A binder at this site on a protein-tyrosine-phosphatase from Schaalia faced a mixed chemical problem. The surface was mostly loop, with acidic side chains, amides and exposed backbone lying alongside a tryptophan, a tyrosine and a pair of helical arginines. Polar groups give up favorable contacts with water when they are covered, so a binder generally has to offer them something in return.

The target sequence was: MTFRILMVCTGNICRSTMAHQVLQQALTDLRRDGENLDVVVDSAGVSNEEQGNPIDRRAARVLRDAGYTVHPHSARQIRPHEVGDWDLILAMTGHHRSNLVRLADMAGVERLENGEVGDRSTVDIRMFRSFDPHSSAGDMDVPDPWYGGHEDFLDTLDVVERATPQIIDHIRQALNR

The starting design, a 65-residue minibinder, was: MYTPEDDAALLARYPKLSPENRARLGHYSIRLEAASQGGPEEERAEIAQSIERFMANLRAQGLIP

A model of the two together, with the target as the first chain:
Amino acid sequence: MTFRILMVCTGNICRSTMAHQVLQQALTDLRRDGENLDVVVDSAGVSNEEQGNPIDRRAARVLRDAGYTVHPHSARQIRPHEVGDWDLILAMTGHHRSNLVRLADMAGVERLENGEVGDRSTVDIRMFRSFDPHSSAGDMDVPDPWYGGHEDFLDTLDVVERATPQIIDHIRQALNR
Amino acid sequence: MYTPEDDAALLARYPKLSPENRARLGHYSIRLEAASQGGPEEERAEIAQSIERFMANLRAQGLIP
Repeated sequence: MTFRILMVCTGNICRSTMAHQVLQQALTDLRRDGENLDVVVDSAGVSNEEQGNPIDRRAARVLRDAGYTVHPHSARQIRPHEVGDWDLILAMTGHHRSNLVRLADMAGVERLENGEVGDRSTVDIRMFRSFDPHSSAGDMDVPDPWYGGHEDFLDTLDVVERATPQIIDHIRQALNR
Repeated sequence: MYTPEDDAALLARYPKLSPENRARLGHYSIRLEAASQGGPEEERAEIAQSIERFMANLRAQGLIP
């Protein structure tokens, strides 16, 4: 059984793309160390405003400086009919989550509630920072670094790196069912 | 730096753009100009290509001519 996880932000060139690249690298590292998790990772945006564009070069820079291999990327908008293809969709903000919930409802896709595990006909749509040990009620968003500077991209990477081990643990649990 | 004067000019030129799209277009323009003042040609070309696609996506939505 393949676990399918999608990272979602607005334009799919910063937050969701960084989260995708970091998780993919972590999974690659685990495979090299002998743990082969059957996982597909991807990313998308709720908007088509950046459709076709590569990862933001500022995001790519902080990833490379931190030792990640940055793979080619082409930004895309999530479509309603694909929502049911994913086991877990991680929304960068509450607004993104609300949009995704609306898309799932429009597509007639059943959703899990409160992180319950279901079959492949249900999707778990939750906040990315629900996996961040530093999050708290009322502080679950990953702020948009696009309008900021280098430090904003470093802050984004820090959030992503904090959440990734917890996401991997979640994937392990899901695959052991 | 993206200013209120920049925003007013973009609104006048592209009256159908939302505040968010005007801000993004304005910031892309600032980044391209900054990259043109120095830095590798490849980086400037990447920014220009991203702006071209962003504008094409806006045009496809009927938000700019």

All structures and binding effects described here were computed, and would need to be confirmed by experiment.

At the start, the binder's helix 2 presented Arg24, His27, Tyr28 and Arg31 to the target's aromatic pair, Trp146 and Tyr147, and to nearby charged residues. Helix 3 ran along the target loop beginning at Asn48 and reached target Arg57. Each round mutated the parent sequence, meaning the best design up to that point.

With tryptophan in place of the binder's Arg31, predicted binding improved in the first round. The arginine, on helix 2, had formed a salt bridge with target Asp56 but also lay against the like charge of target Arg58. Tryptophan kept the contact with Arg58 and added one with target Trp146. Relief of repulsion and a broad aromatic face probably outweighed the loss of that salt bridge and of another between binder Arg24 and target Glu49. Trp31 was carried forward.

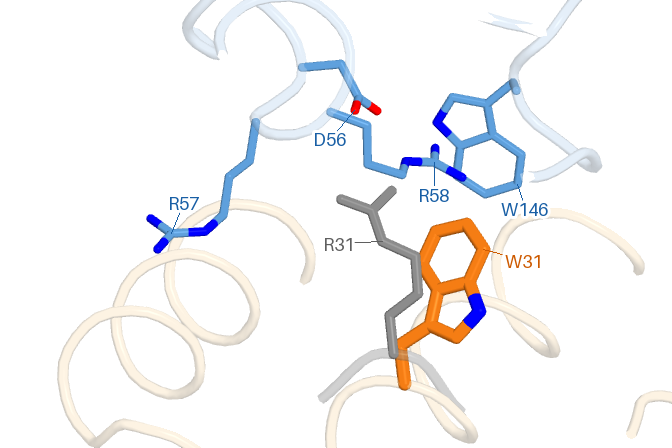
Tryptophan (orange) in place of binder Arg31 (gray), with target Asp56, Arg57, Arg58 and Trp146 in blue. Dashes in these pictures mark polar contacts in a single prediction; the text goes by what most predictions agree on, which may be fewer bonds.

The variant with aspartate in place of Glu20, on helix 2, was predicted to bind far more loosely than the parent sequence. Glutamate had only grazed target Thr10 and Tyr147, while aspartate made a backbone hydrogen bond to Tyr147. These contacts did not explain the decline, and the mutation was dropped.

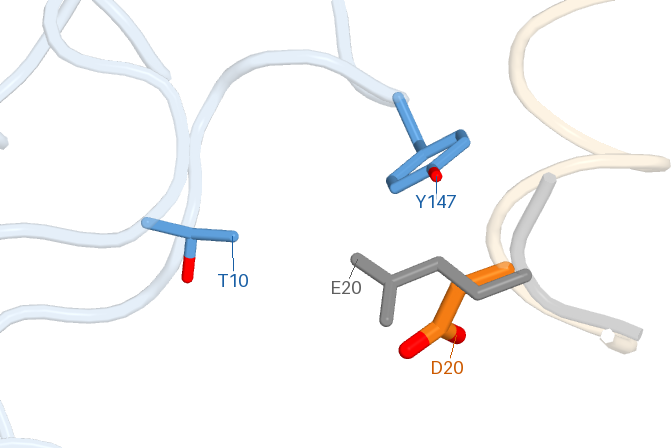
Aspartate in place of binder Glu20, near target Thr10 and Tyr147.

Owing to phenylalanine in place of His27, also on helix 2, the modelled complex weakened. Both rings rested against target Trp146 and Tyr147, so no lost contact accounted for the result. The smaller, more polar histidine may have suited the spot better, and it stayed.

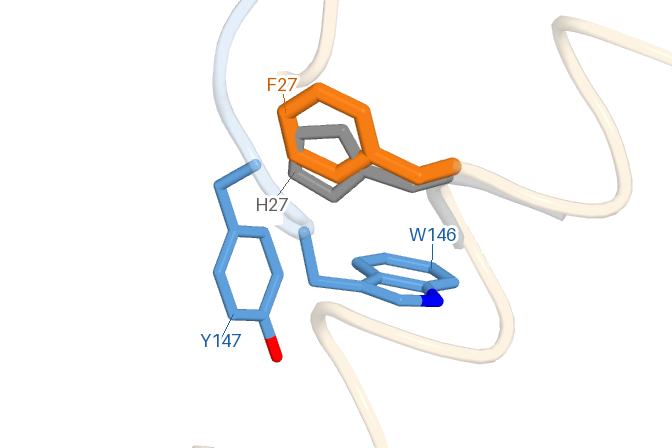
Phenylalanine in place of binder His27, beside target Trp146 and Tyr147.

In silico, histidine in place of Ser50 together with isoleucine in place of Arg53, both on helix 3, raised the expected affinity. His50 kept serine's backbone hydrogen bond to target Asn53, lay against Asn53 and Pro54, and hydrogen-bonded to the proline's backbone. Ile53 still covered target Gly52 and Asn53, though without arginine's hydrogen bonds. Nearby, binder Ile47 met target Arg57 and binder Gln49 met target Pro54, while binder Glu46 lost a salt bridge to Arg57. Closer packing along the loop plausibly repaid the lost polar contacts. Neither mutation could be credited alone, and both entered the parent sequence.

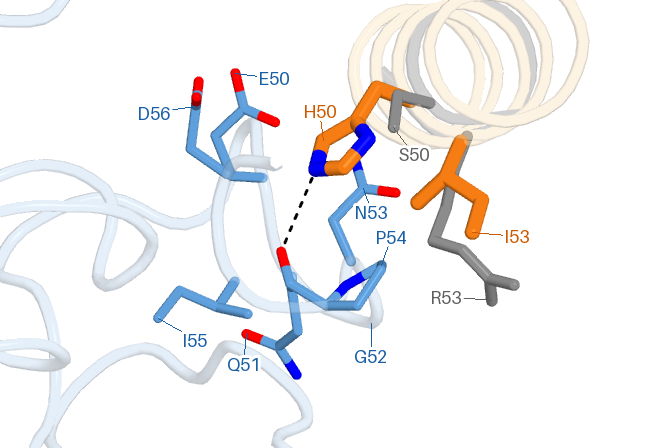
Histidine in place of binder Ser50 and isoleucine in place of binder Arg53, along the target loop from Glu50 to Asp56.

With aspartate in place of Glu43 and tryptophan in place of Phe54, predicted binding fell sharply. In the parent's helix 3, Glu43 had a salt bridge with target Arg57, and Phe54 leaned on target Glu49. The variant could not be placed reliably, leaving no new contacts to read. A shorter acid or a bulkier ring could have been responsible, and neither was kept.

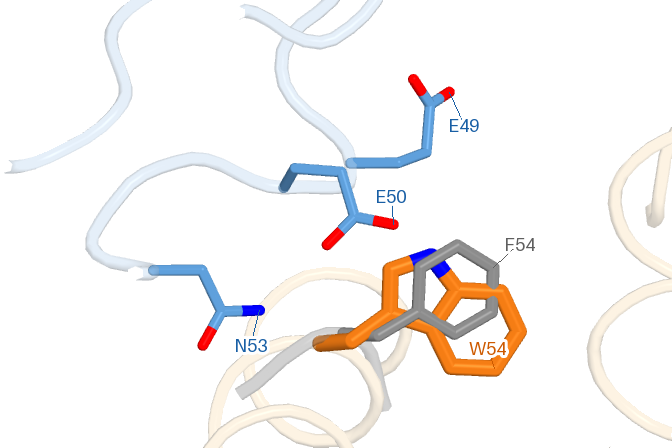
Tryptophan in place of binder Phe54, overlaid on the parent's pose near target Glu49, Glu50 and Asn53.

The next round put tyrosine in place of Glu43, giving a binder expected to be much looser than the parent sequence. Again no dependable binding arrangement emerged. Tyrosine lacks the negative charge that had paired with target Arg57, which suggested that the charge mattered, although the added bulk might also have interfered.

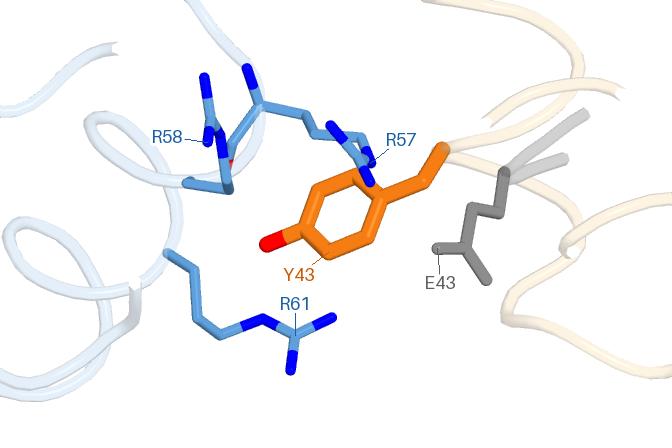
Tyrosine in place of binder Glu43, overlaid on the parent's pose near target Arg57, Arg58 and Arg61.

Methionine in place of the binder's Ile53 left the computed complex much weaker. It covered target Gly52 and Asn53 as isoleucine had, while binder Arg24 lost its packing against target Glu50. So small a change in contacts hardly explained so large a drop, though a flexible methionine may cost more to hold still than a branched isoleucine.

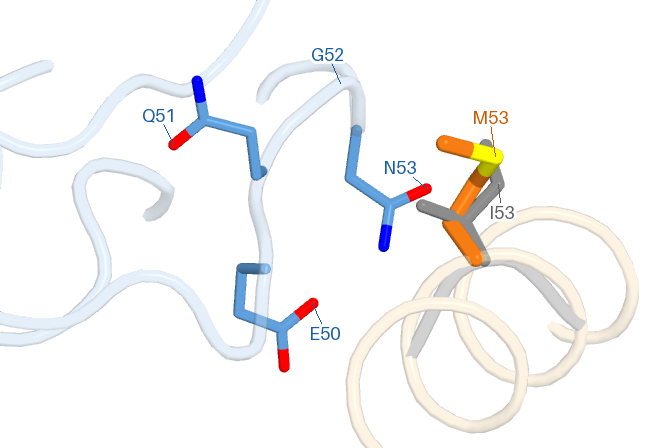
Methionine in place of binder Ile53, with target Glu50, Gln51, Gly52 and Asn53.

By computation, leucine in place of the binder's Phe54 greatly lowered affinity. Phenylalanine had lain against target Glu49, whereas the leucine variant had no trustworthy position on the target. Since both side chains are hydrophobic, the flat face or longer reach of the ring was probably what counted.

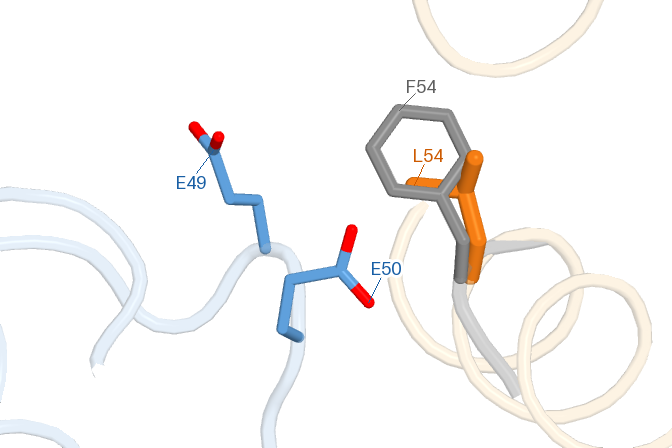
Leucine in place of binder Phe54, with target Glu49 and Glu50.

With tyrosine in place of the binder's Ile53, modelled binding weakened severely. The ring still touched target Gly52 and Asn53, but binder His50 lost its hydrogen bond to the backbone of target Pro54. Taken with the methionine result, this suggested that larger side chains here disturbed contacts elsewhere. Isoleucine remained.

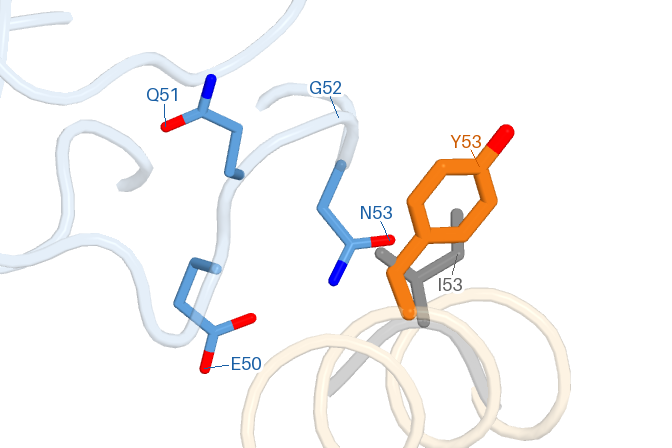
Tyrosine in place of binder Ile53, beside the target loop from Glu50 to Asn53.

A binder carrying arginine in place of Glu20 was predicted to be far looser than the parent sequence. Glutamate had merely brushed target Tyr147, yet the variant found no convincing fit. Charge reversal could not be the whole story at this position, because aspartate had also fared badly. Glu20 was kept, its importance unexplained by its contacts.

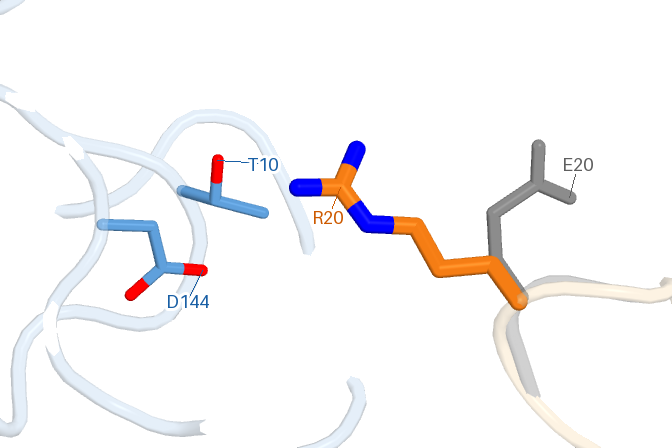
Arginine in place of binder Glu20, overlaid on the parent's pose near target Thr10 and Asp144.

Owing to histidine in place of Gln61, on helix 3, the predicted complex weakened greatly. Glutamine had hydrogen-bonded to target Asn48, and the variant's placement was too uncertain to interpret. Histidine can form hydrogen bonds too, but its rigid ring perhaps could not match the reach and angle of the amide.

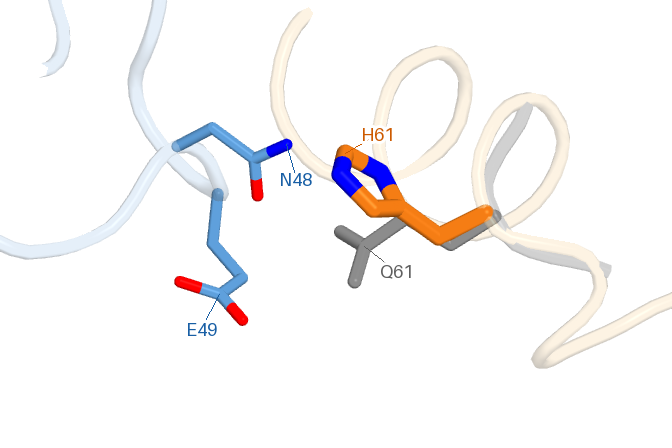
Histidine in place of binder Gln61, overlaid on the parent's pose near target Asn48 and Glu49.

In silico, tyrosine in place of the binder's Phe54 left the expected affinity about the same. Tyrosine kept the contact with target Glu49 and extended to Glu50, while binder Arg24 shifted its packing from target Glu50 to Tyr147. This fitted a preference for a six-membered aromatic ring, with the hydroxyl adding no net benefit. The parent sequence retained phenylalanine.

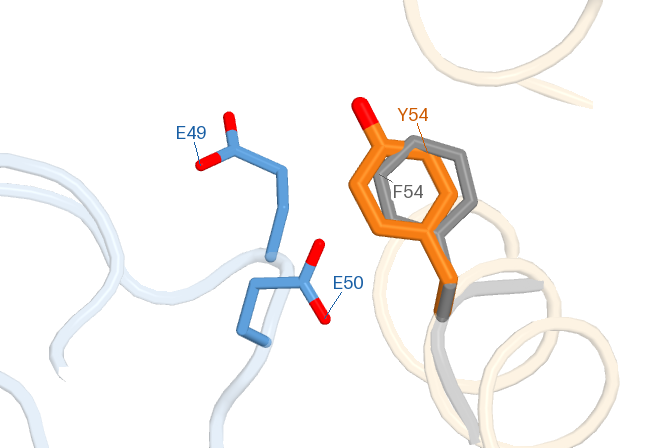
Tyrosine in place of binder Phe54, with target Glu49 and Glu50.

With histidine in place of Asn21, on helix 2, predicted binding improved. Old and new side chains alike only skimmed target Glu49, so the contacts offered no explanation. His21 joined the parent sequence.

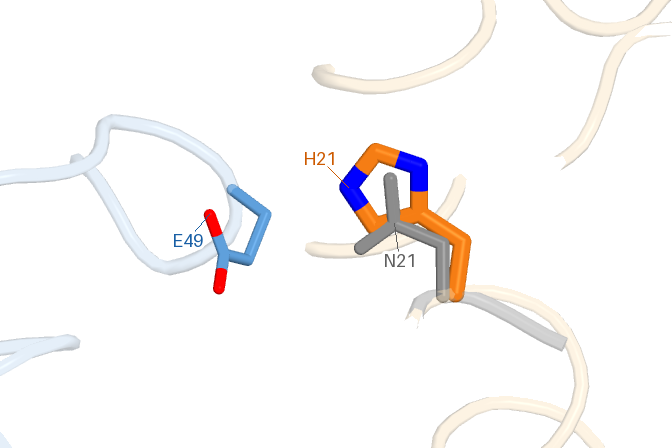
Histidine in place of binder Asn21, near target Glu49.

The round combining glutamine in place of Glu43 with tyrosine in place of Phe54 gave a binder computed to be looser than its parent. Gln43 still lay against target Arg57 but could not form the salt bridge. Tyr54 touched target Glu49 and Glu50, and binder Arg24 regained its salt bridge to Glu49. Because tyrosine alone had been neutral in the previous parent, the missing charge was the likelier cause. Both mutations were discarded.

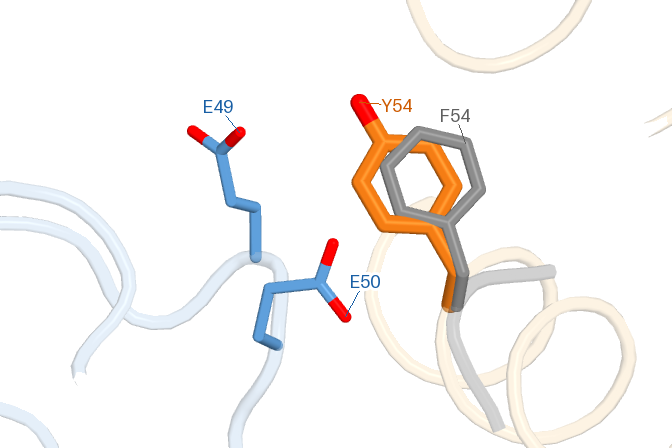
Tyrosine in place of binder Phe54 in the double mutant, with target Glu49 and Glu50.

Owing to glutamine in place of Glu46, on helix 3, the modelled complex strengthened. Both side chains rested on target Arg57, and binder Glu43 kept its salt bridge to that arginine while ceasing to pack against it. The contacts showed no obvious gain. Glu46 had already lost its own salt bridge, however, so a neutral amide may have been cheaper to shield from water than an unpaired charge. Gln46 was carried forward.

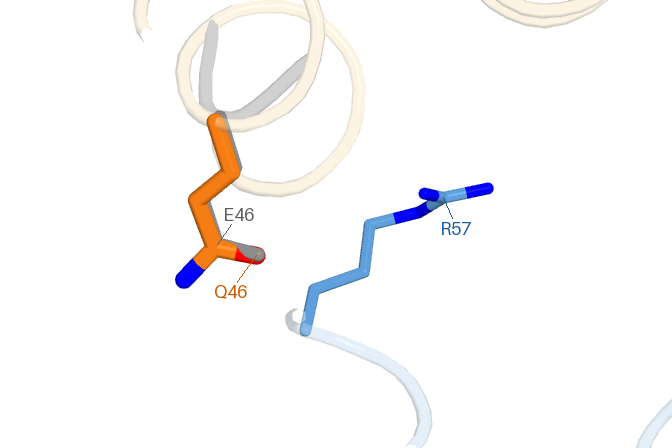
Glutamine in place of binder Glu46, beside target Arg57.

By computation, leucine in place of the binder's His50 lowered affinity steeply. Histidine had both packed against and hydrogen-bonded to target Asn53 and Pro54. The variant sat differently altogether, with Leu50 against target Val40, Asp42 and Trp86. Histidine's combination of a flat ring and polar nitrogens had probably helped to locate the helix on the loop, and it was retained.

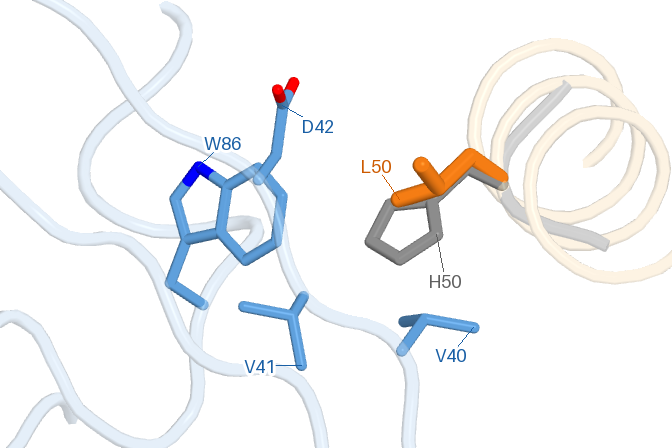
Leucine in place of binder His50, with the parent overlaid on the new pose near target Val40, Val41, Asp42 and Trp86.

With glutamine in place of Ile47 and valine in place of Asn57, both on helix 3, predicted binding became far weaker. Ile47 had touched target Arg57, and binder Asn57 had hydrogen-bonded to the backbone of target Asn48, Glu49 and Gln51. No reliable arrangement was found for the variant. Valine's side chain cannot make those bonds, which made it a plausible cause, but the round did not separate the mutations.

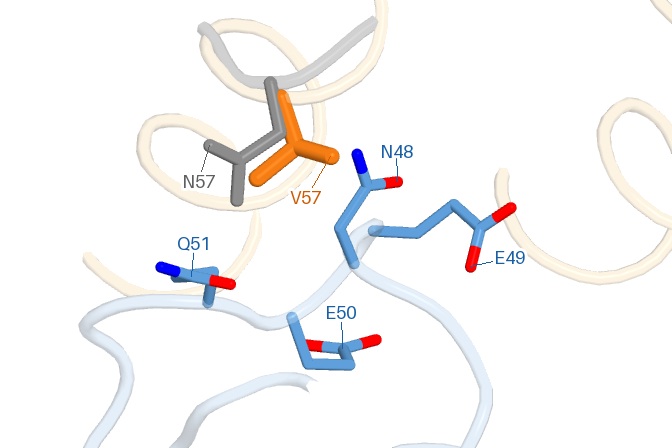
Valine in place of binder Asn57, overlaid on the parent's pose near target Asn48, Glu49, Glu50 and Gln51.

The variant with asparagine in place of the binder's Glu43 was expected to bind much more loosely than the parent sequence. The salt bridge with target Arg57 gave way to a glancing contact. Asparagine is both neutral and shorter, and the result agreed with the other mutations here in suggesting a need for charge and reach together.

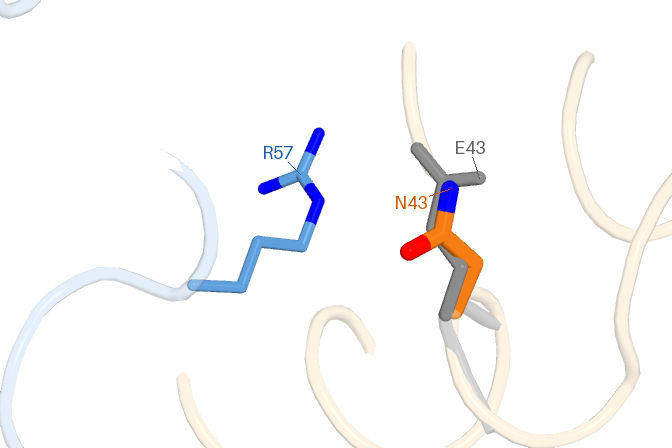
Asparagine in place of binder Glu43, near target Arg57.

The best design overall carried His21, Trp31, Gln46, His50 and Ile53. It was predicted to bind far better than the starting design, and its interface was modelled with confidence.

Its sequence was: MYTPEDDAALLARYPKLSPEHRARLGHYSIWLEAASQGGPEEERAQIAQHIEIFMANLRAQGLIP

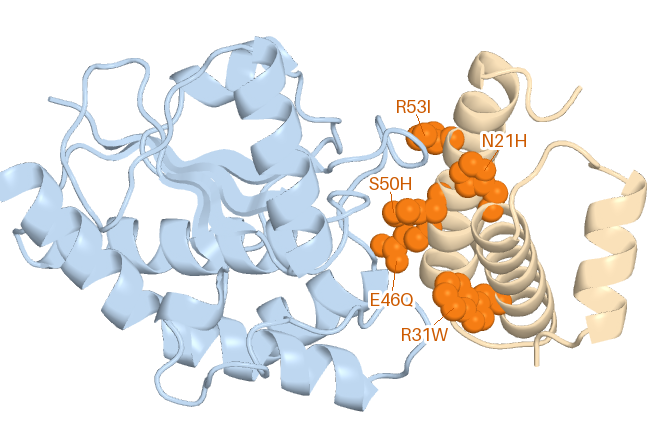
The whole final complex, with the target in pale blue, the binder in pale orange and the side chains that differ from the start as orange spheres.

On the binder's helix 2, the predictions favored rings against the target's Trp146 and Tyr147 patch: histidine over phenylalanine at 27, and tryptophan over a positive charge at 31, beside target Arg58. Binder Arg24 and Tyr28 linked target Glu50 and Trp146, though neither was varied. At the rim, glutamate at 20 and histidine at 21 were preferred for reasons the contacts did not reveal.

On helix 3, the predictions favored glutamate at 43 to pair with target Arg57, with neutral Gln46 and Ile47 alongside. Along the target loop they favored histidine at binder position 50, compact isoleucine at 53, phenylalanine or tyrosine at 54, and the hydrogen-bonding amides of Asn57 and Gln61. They argued against shortening or neutralizing Glu43, putting methionine or tyrosine at 53, removing the ring at 54, or trading the loop's hydrogen-bond partners for purely hydrophobic side chains.